The target is an N-acetyltransferase from Colwelliaceae, and the sequence used may represent a single domain of it.

Target sequence: MILDTARLKLRLLNTSDAEMILALLNEESFIKNIGDKAVRNLQDALNYINNGPLAVQAKFGFSFYCCVKKDDGQAIGISGLTKRDGIDYPEIGFAFFAKYCRQGYGFESAQAIIHYANAQLAIKHLQAICNPDNEASKTLLQRLGFSFDKHTTLADTNQTVMLFDLNAS

The starting design is a minibinder of 66 residues.

Starting sequence: QPPPTVSYEFKDLKTGIRYRAQHSIEEDKVIVKIAGSDKPEDMTEYTYEDYKKFIEENKDNIRIVL

Structure prediction before any mutation:
């Protein structure tokens, strides 16, 4: 267990999460707002876990974490930090199953990650990206204290996104 | 609605003692206690800035508990 909030425990992803990852990454909202990661079966989900979040954790000491509800033990999404080429600072990201959206879990997990990263990891500058038409994410990032910086083009998808910055004191 | 908090554990590598930190985000308060202890004497209260200073000054001897 990495950290917990009022309603959530955040932990490292592991191979037992492969079914949840396969389902989450194929949610209609995930594909629309984040993109198609081409995860089609359980082996692809295992490869995503090992080569994505767990590799980031090994290299940088942070990753996307599994968000688990305290009251029933249900895995409801992921939230955390990553580092990608072309984005200069650690990037916050989150994705939840549609049935758990708009219940404050995104804000709750992201706020906790920001405080944890600043206090324990000494990370003072965070970035985030979102699609220009994703009003929910723009509103959530502004509530978290992020400021819009610029539009940028992601090298891997050639997609234009909005880039946001958060600077902690 | 309960106030926003975040909690996690870290280990002091010199002493082997595990600590649990709880950040009361809106109250500018971090309570650090010996993990598993309910004794008031095993607790230290920091402001957020003082807590960050404590972590920075001790960073070479602290390990996040995963």
């Amino acid at each position: 267990m990495i950290l917990d909030t009022a309603r959530l425990k955040l932990r490292l992803l592991n191979t037992s999460d492969a079914e949840m990852i396969l389902a989450l990454l194929n949610e209609e909202s995930f594909i629309k707002n984040i993109g198609d990661k081409a995860v089609r079966n359980l082996q692809d989900a295992l490869n995503y876990i090992n080569n994505g979040p767990l590799a980031v954790q090994a290299k940088f000491g942070f990753s996307f974490y599994c968000c688990v509800k305290k009251d029933d033990g249900q895995a409801i999404g992921i939230s955390g930090l990553t580092k990608r080429d072309g984005i200069d600072y650690p990037e916050i990201g989150f994705a939840f199953f549609a049935k758990y959206c708009r219940q404050g879990y995104g804000f709750e997990s992201a706020q906790a990650i920001i405080h944890y990263a600043n206090a324990q990891l000494a990370i003072k500058h965070l970035q985030a990206i979102c699609n220009p038409d994703n009003e929910a994410s723009k509103t959530l990032l502004q509530r978290l204290g992020f400021s819009f910086d610029k539009h940028t083009t992601l090298a891997d998808t050639n997609q234009t996104v909005m880039l946001f910055d958060l600077n902690a004191s | 609605q309960p106030p926003p908090t975040v909690s996690y554990e870290f280990k002091d590598l010199k002493t082997g003692i595990r600590y649990r930190a709880q950040h009361s985000i809106e109250e500018d308060k971090v309570i650090v206690k010996i993990a598993g202890s309910d004794k008031p004497e095993d607790m230290t209260e920091y402001t957020y800035e003082d807590y960050k200073k404590f972590i920075e000054e001790n960073k070479d001897n602290i390990r996040i508990v995963l």

The site combines the target's N-terminal strand, including I2, L3 and D4, with a helix running through Q111 to Q120. The binder's first strand pairs with the target strand through a backbone hydrogen bond from binder S7 to target D4, while side chains from the binder's strands, a loop and its helix meet the target helix.

All structures and binding outcomes here are computed, and none comes from an experiment. Each mutant is made from, and compared with, the best design so far, called the reference.

## Mutant 1: position 6

The replacement is V to W at position 6, in the binder's first strand, where valine rests against target L3 and A112. The binder bearing it is predicted to stick to the target far worse than the reference, so valine stays. The mutant cannot be placed on the target with confidence, leaving no new contacts to describe. A likely explanation is that the indole ring is too large for the space between the target's strand and helix.

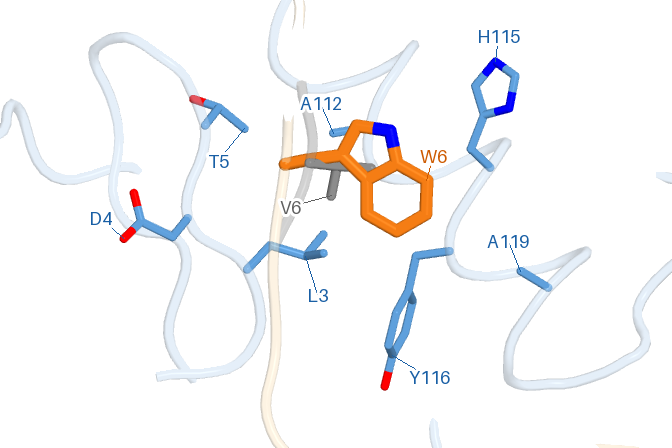
V to W at binder position 6, near target L3, A112, H115 and Y116, with the old side chain gray, the new one orange and target residues blue. Here and below, any dashes link polar atoms that lie close in one sampled model; a bond that most other predictions lack is treated as absent in the text.

## Mutant 2: position 8

The replacement is Y to W at position 8, in the same strand. Tyrosine lies against target L3, Y116 and Q120 and forms a hydrogen bond with Q120. Next to the reference, this variant is predicted to bind better, and it becomes the new reference.

Tryptophan keeps all these interactions and also reaches target A119. Elsewhere, binder H23 comes against target H115, and binder Y48 and K52 fit more closely against target N118. The broader ring probably covers more nonpolar surface while still offering a hydrogen bond donor to Q120.

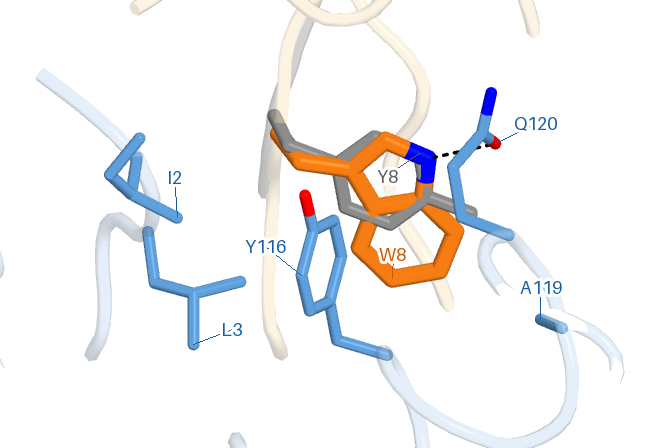
Y to W at binder position 8, with target I2, L3, Y116, A119 and Q120.

## Mutant 3: position 5

The replacement is T to E at position 5, a first-strand residue that only grazes target D4, T5 and A6. Its predicted effect is to leave binding about as it is, and threonine is retained. Glutamate makes the same faint contacts. The side chain seems too peripheral for the added negative charge to matter, even with an aspartate nearby.

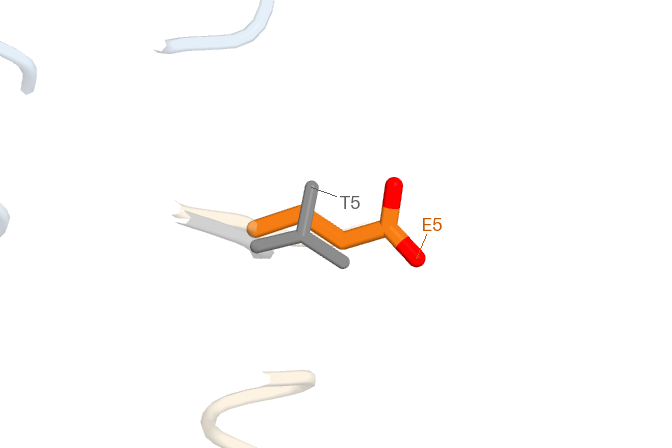
T to E at binder position 5, with no target residue close enough to be drawn.

## Mutant 4: position 23

The replacement is H to Y at position 23, in the binder's second strand, where histidine leans on target H115. The binder bearing it is predicted to stick better than the reference, and the tyrosine is carried forward.

Y23 has the same partner, while binder Y48 loses its close packing against target N118, so the contacts alone do not explain the gain. The larger phenol ring may offer a better face to the imidazole of H115.

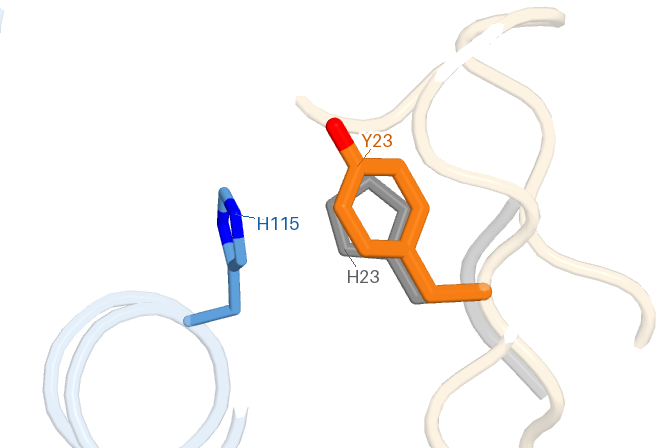
H to Y at binder position 23, with target H115.

## Mutant 5: position 25

The replacement is I to Y at position 25, in a binder loop, where isoleucine touches target Q111 and H115. Next to the reference, the variant is predicted to bind better, and it takes over as the reference.

Tyrosine retains both partners and adds a hydrogen bond to the backbone of target A112. Binder V6 also regains its contact with target L3, which had lapsed since the starting design. The likely advantage is a flat ring that lies along the helix and ends in a polar group able to anchor it.

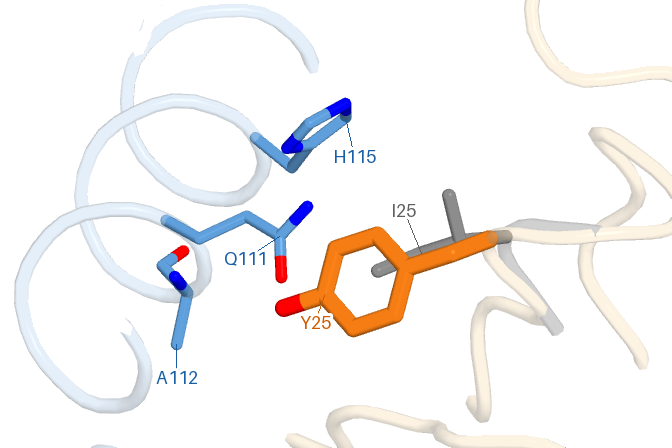
I to Y at binder position 25, with target Q111, A112 and H115.

## Mutant 6: position 64

The replacement is I to Y at position 64, in the binder's fifth strand. In the current reference, this isoleucine sits against target L121. The predicted effect is weaker binding, and isoleucine is kept.

Tyrosine still meets L121 and even gains a hydrogen bond to the backbone of target G61, so its contacts give no clear reason for the loss. The ring may be awkward to accommodate, or may displace a β-branched residue well suited to the strand. An extra hydrogen bond does not guarantee a better prediction.

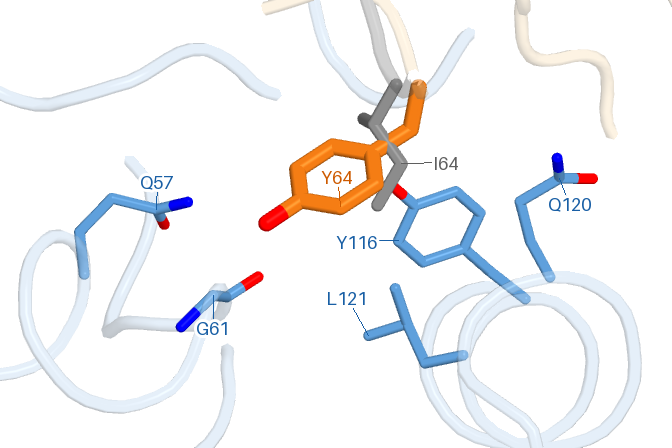
I to Y at binder position 64, with target Q57, G61, Y116, Q120 and L121.

## Mutant 7: position 10

The replacement is F to Y at position 10, in the first strand, where phenylalanine rests on target Q120. The binder bearing it is predicted to stick about as well as the reference, which is unchanged. Tyrosine only brushes Q120, and its hydroxyl finds no steady partner on the target. This suggests that close packing here contributes little.

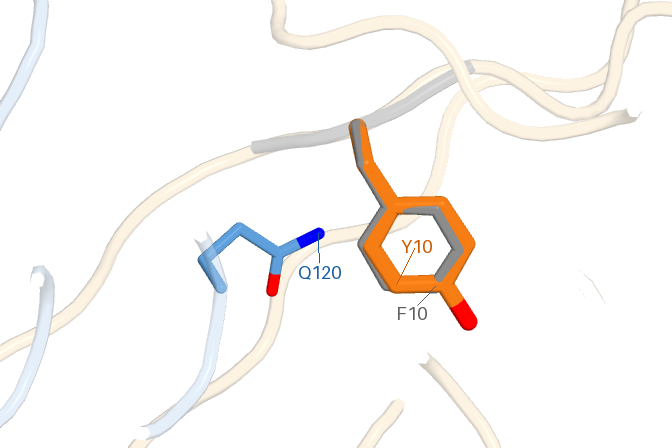
F to Y at binder position 10, with target Q120.

## Mutant 8: position 20

The replacement is R to S at position 20, in the second strand. Arginine lies against target D4 and forms a salt bridge with it. Next to the reference, the variant is predicted to bind about equally well, and arginine remains.

Serine has no lasting contact with the target, so the salt bridge appears dispensable. Charge pairs at a protein surface often yield little net benefit, because both partners are already well solvated by water.

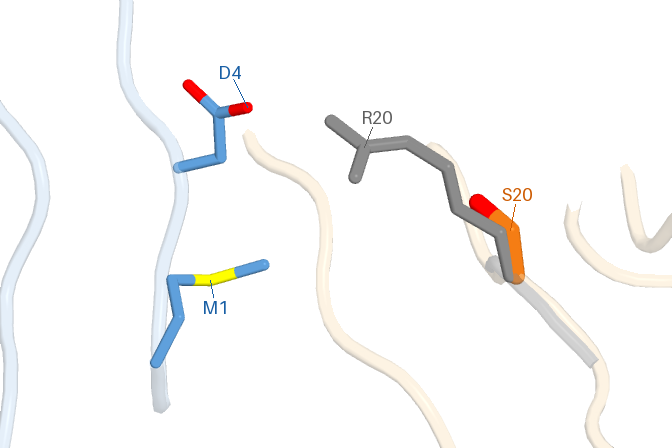
R to S at binder position 20, with target M1 and D4.

## Mutant 9: position 9

The replacement is E to A at position 9, a first-strand residue with no persistent target contact. Binding is predicted to stay much as it is, and the replacement is not adopted. Alanine likewise makes no steady contact. Side chains alternate between the faces of a strand, so this one probably points away from the surface engaged by binder W8 and F10.

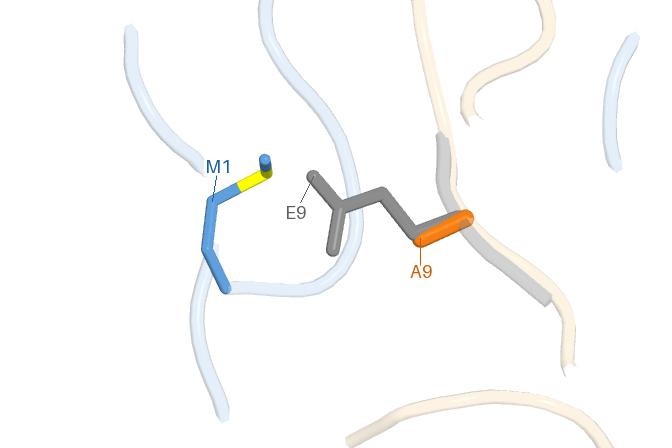
E to A at binder position 9, with target M1.

## Mutant 10: position 25

The replacement is Y to K at position 25, where tyrosine lies on target Q111 and H115 and bonds to the A112 backbone. The binder bearing it is predicted to stick worse than the reference, so tyrosine stays.

Lysine only skims Q111 and H115, the hydrogen bond disappears, and binder V6 loses contact with target L3. A flexible, charged chain seems unable to supply either the ring's surface or its precisely placed donor.

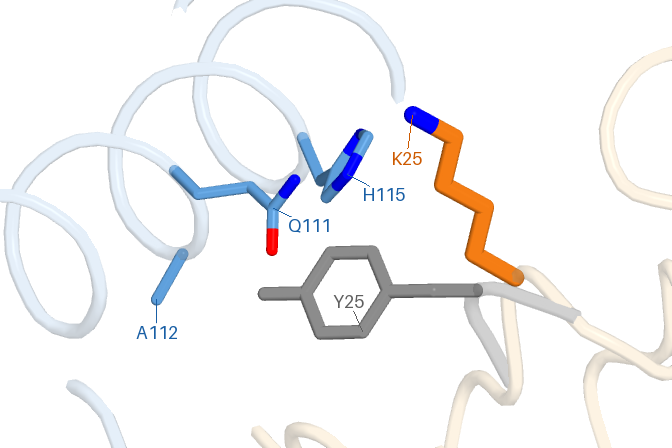
Y to K at binder position 25, with target Q111, A112 and H115.

## Mutant 11: position 9

The replacement is E to M at position 9, where glutamate has no steady partner on the target. Next to the reference, the variant is predicted to bind about equally well, and it is not carried forward. Methionine makes only glancing contact with target M1, apparently burying too little nonpolar surface to matter.

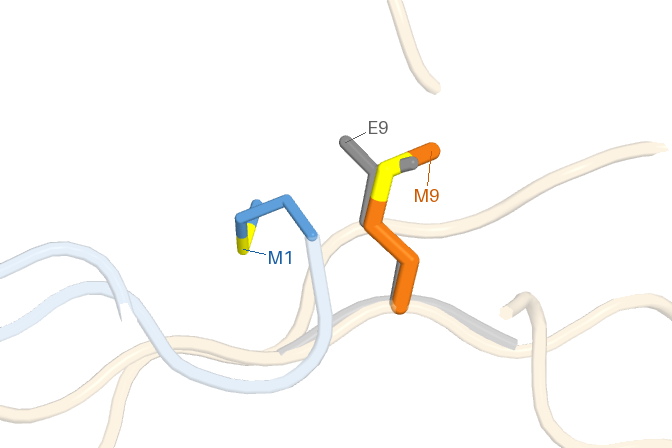
E to M at binder position 9, with target M1.

## Mutant 12: position 57

The replacement is E to K at position 57, a residue of the binder's helix that makes no sustained contact with the target. The predicted effect on binding is negligible, and glutamate is retained. Lysine does not engage the target either, so the charge reversal is probably too remote to be felt.

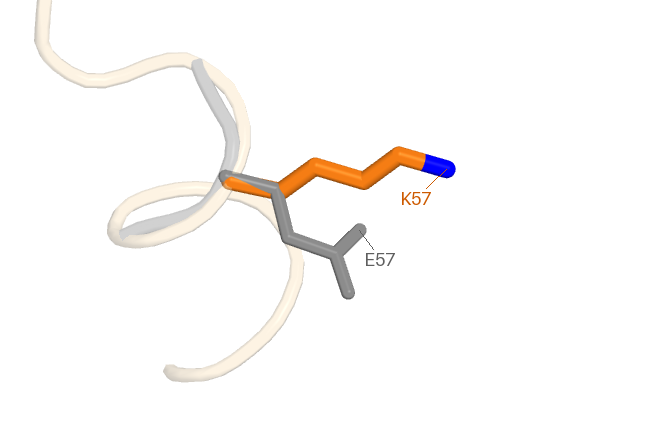
E to K at binder position 57, with no target residue near enough to be drawn.

## Mutant 13: position 25

The replacement is Y to L at position 25, exchanging the ring that meets target Q111, H115 and the A112 backbone for a branched aliphatic group. The binder bearing it is predicted to stick worse than the reference, which stands.

Leucine preserves the packing against Q111 and H115 but cannot form the hydrogen bond, and binder V6 again parts from target L3. Isoleucine, lysine and leucine all lack that bond and all fall short of tyrosine. This points to a role for the hydroxyl, although these mutants do not separate it from that of the ring.

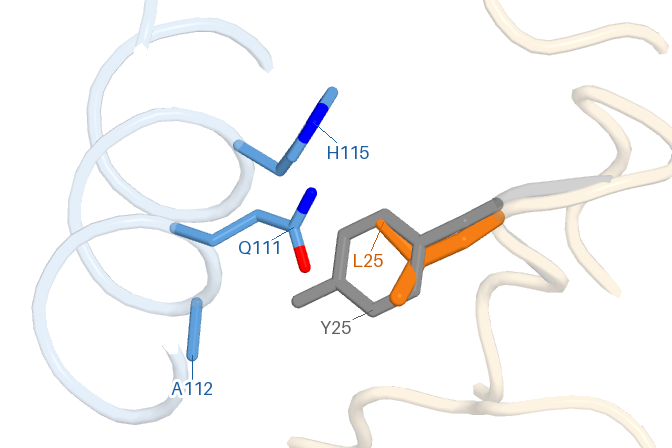
Y to L at binder position 25, with target Q111, A112 and H115.

## Mutant 14: position 9

The replacement is E to D at position 9, shortening a side chain that has no regular target contact while keeping its charge. Next to the reference, the variant is predicted to bind about equally well, and glutamate stays. Aspartate just brushes target M1. With alanine and methionine also neutral, size and charge seem to matter little here.

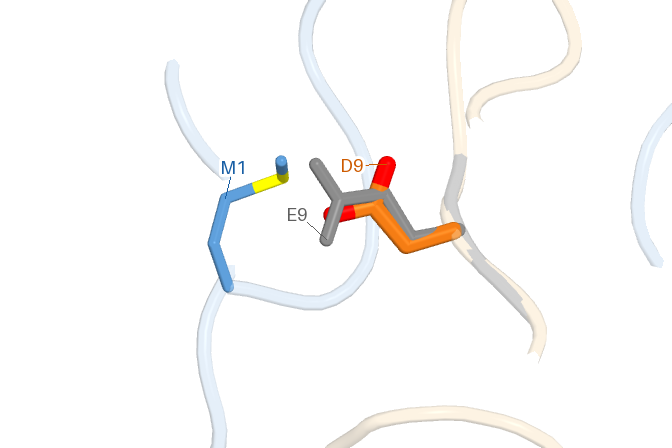
E to D at binder position 9, with target M1.

## Mutant 15: position 23

The replacement is Y to W at position 23, where tyrosine rests against target H115. It is predicted to weaken binding and is not kept.

Tryptophan touches H115 and extends to target A119. However, binder Y48 loses its packing against H115 and its hydrogen bonds to the H115 backbone and to target N118. The larger ring probably crowds Y48 out of place, costing more than the added contact returns.

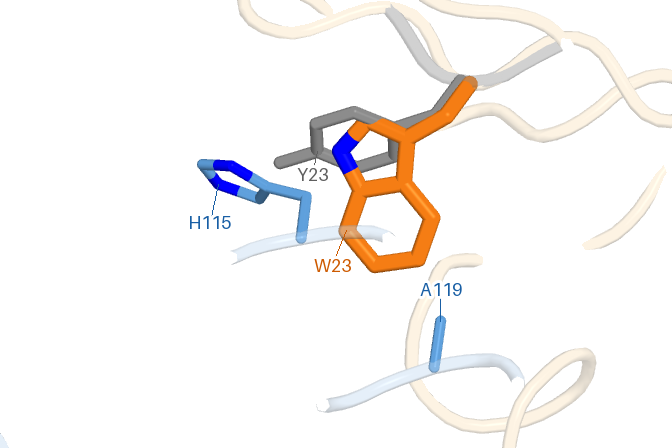
Y to W at binder position 23, with target H115 and A119.

## Mutant 16: position 23

The replacement is Y to L at position 23, putting an aliphatic side chain in place of the ring beside target H115. The binder bearing it is predicted to stick worse than the reference, so tyrosine is retained.

Leucine still touches H115, so a lost partner cannot explain the result. Taken with histidine and tryptophan, it suggests that this spot suits an aromatic ring large enough to cover H115 without disturbing binder Y48.

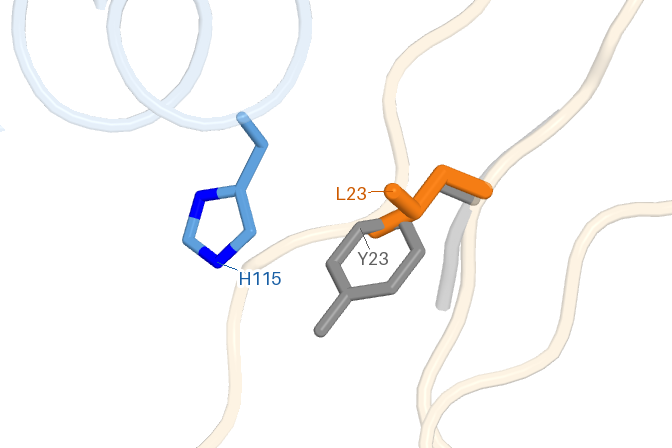
Y to L at binder position 23, with target H115.

## The final design

The best design overall is mutant 5, which combines Y to W at position 8, H to Y at position 23 and I to Y at position 25. It is predicted to bind far better than the starting design, and its interface is modelled with confidence.

Final sequence: QPPPTVSWEFKDLKTGIRYRAQYSYEEDKVIVKIAGSDKPEDMTEYTYEDYKKFIEENKDNIRIVL

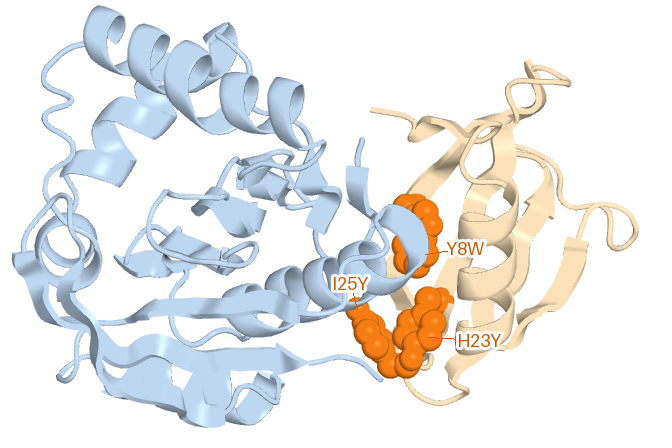
The whole final complex, with the target pale blue, the binder pale orange and the side chains that differ from the start as orange spheres.

## What the target favors

The predictions favor aromatic side chains matched in size to their places along the target helix. At binder position 8, tryptophan spans target L3, Y116, A119 and Q120 and hydrogen bonds to Q120. At position 23, tyrosine suits target H115 better than histidine, leucine or tryptophan. At position 25, tyrosine covers target Q111 and H115 and bonds to the A112 backbone, which neither the aliphatic residues nor lysine achieve.

These rings sit within contacts present from the start: binder S7 pairs with target D4, and binder Y48, Y51, K52 and I55 engage the target helix between H115 and Q120. None of these is replaced, so their individual contributions remain untested. Binder positions 5, 9, 10, 20 and 57 tolerate the replacements tried, with no predicted gain.

The predictions argue against adding bulk indiscriminately. They favor compact, nonpolar valine over tryptophan at position 6, by a wide margin, and isoleucine over tyrosine at position 64. They also disfavor new contacts that come at a neighbor's expense, as when tryptophan at position 23 costs binder Y48 its hydrogen bonds to the target.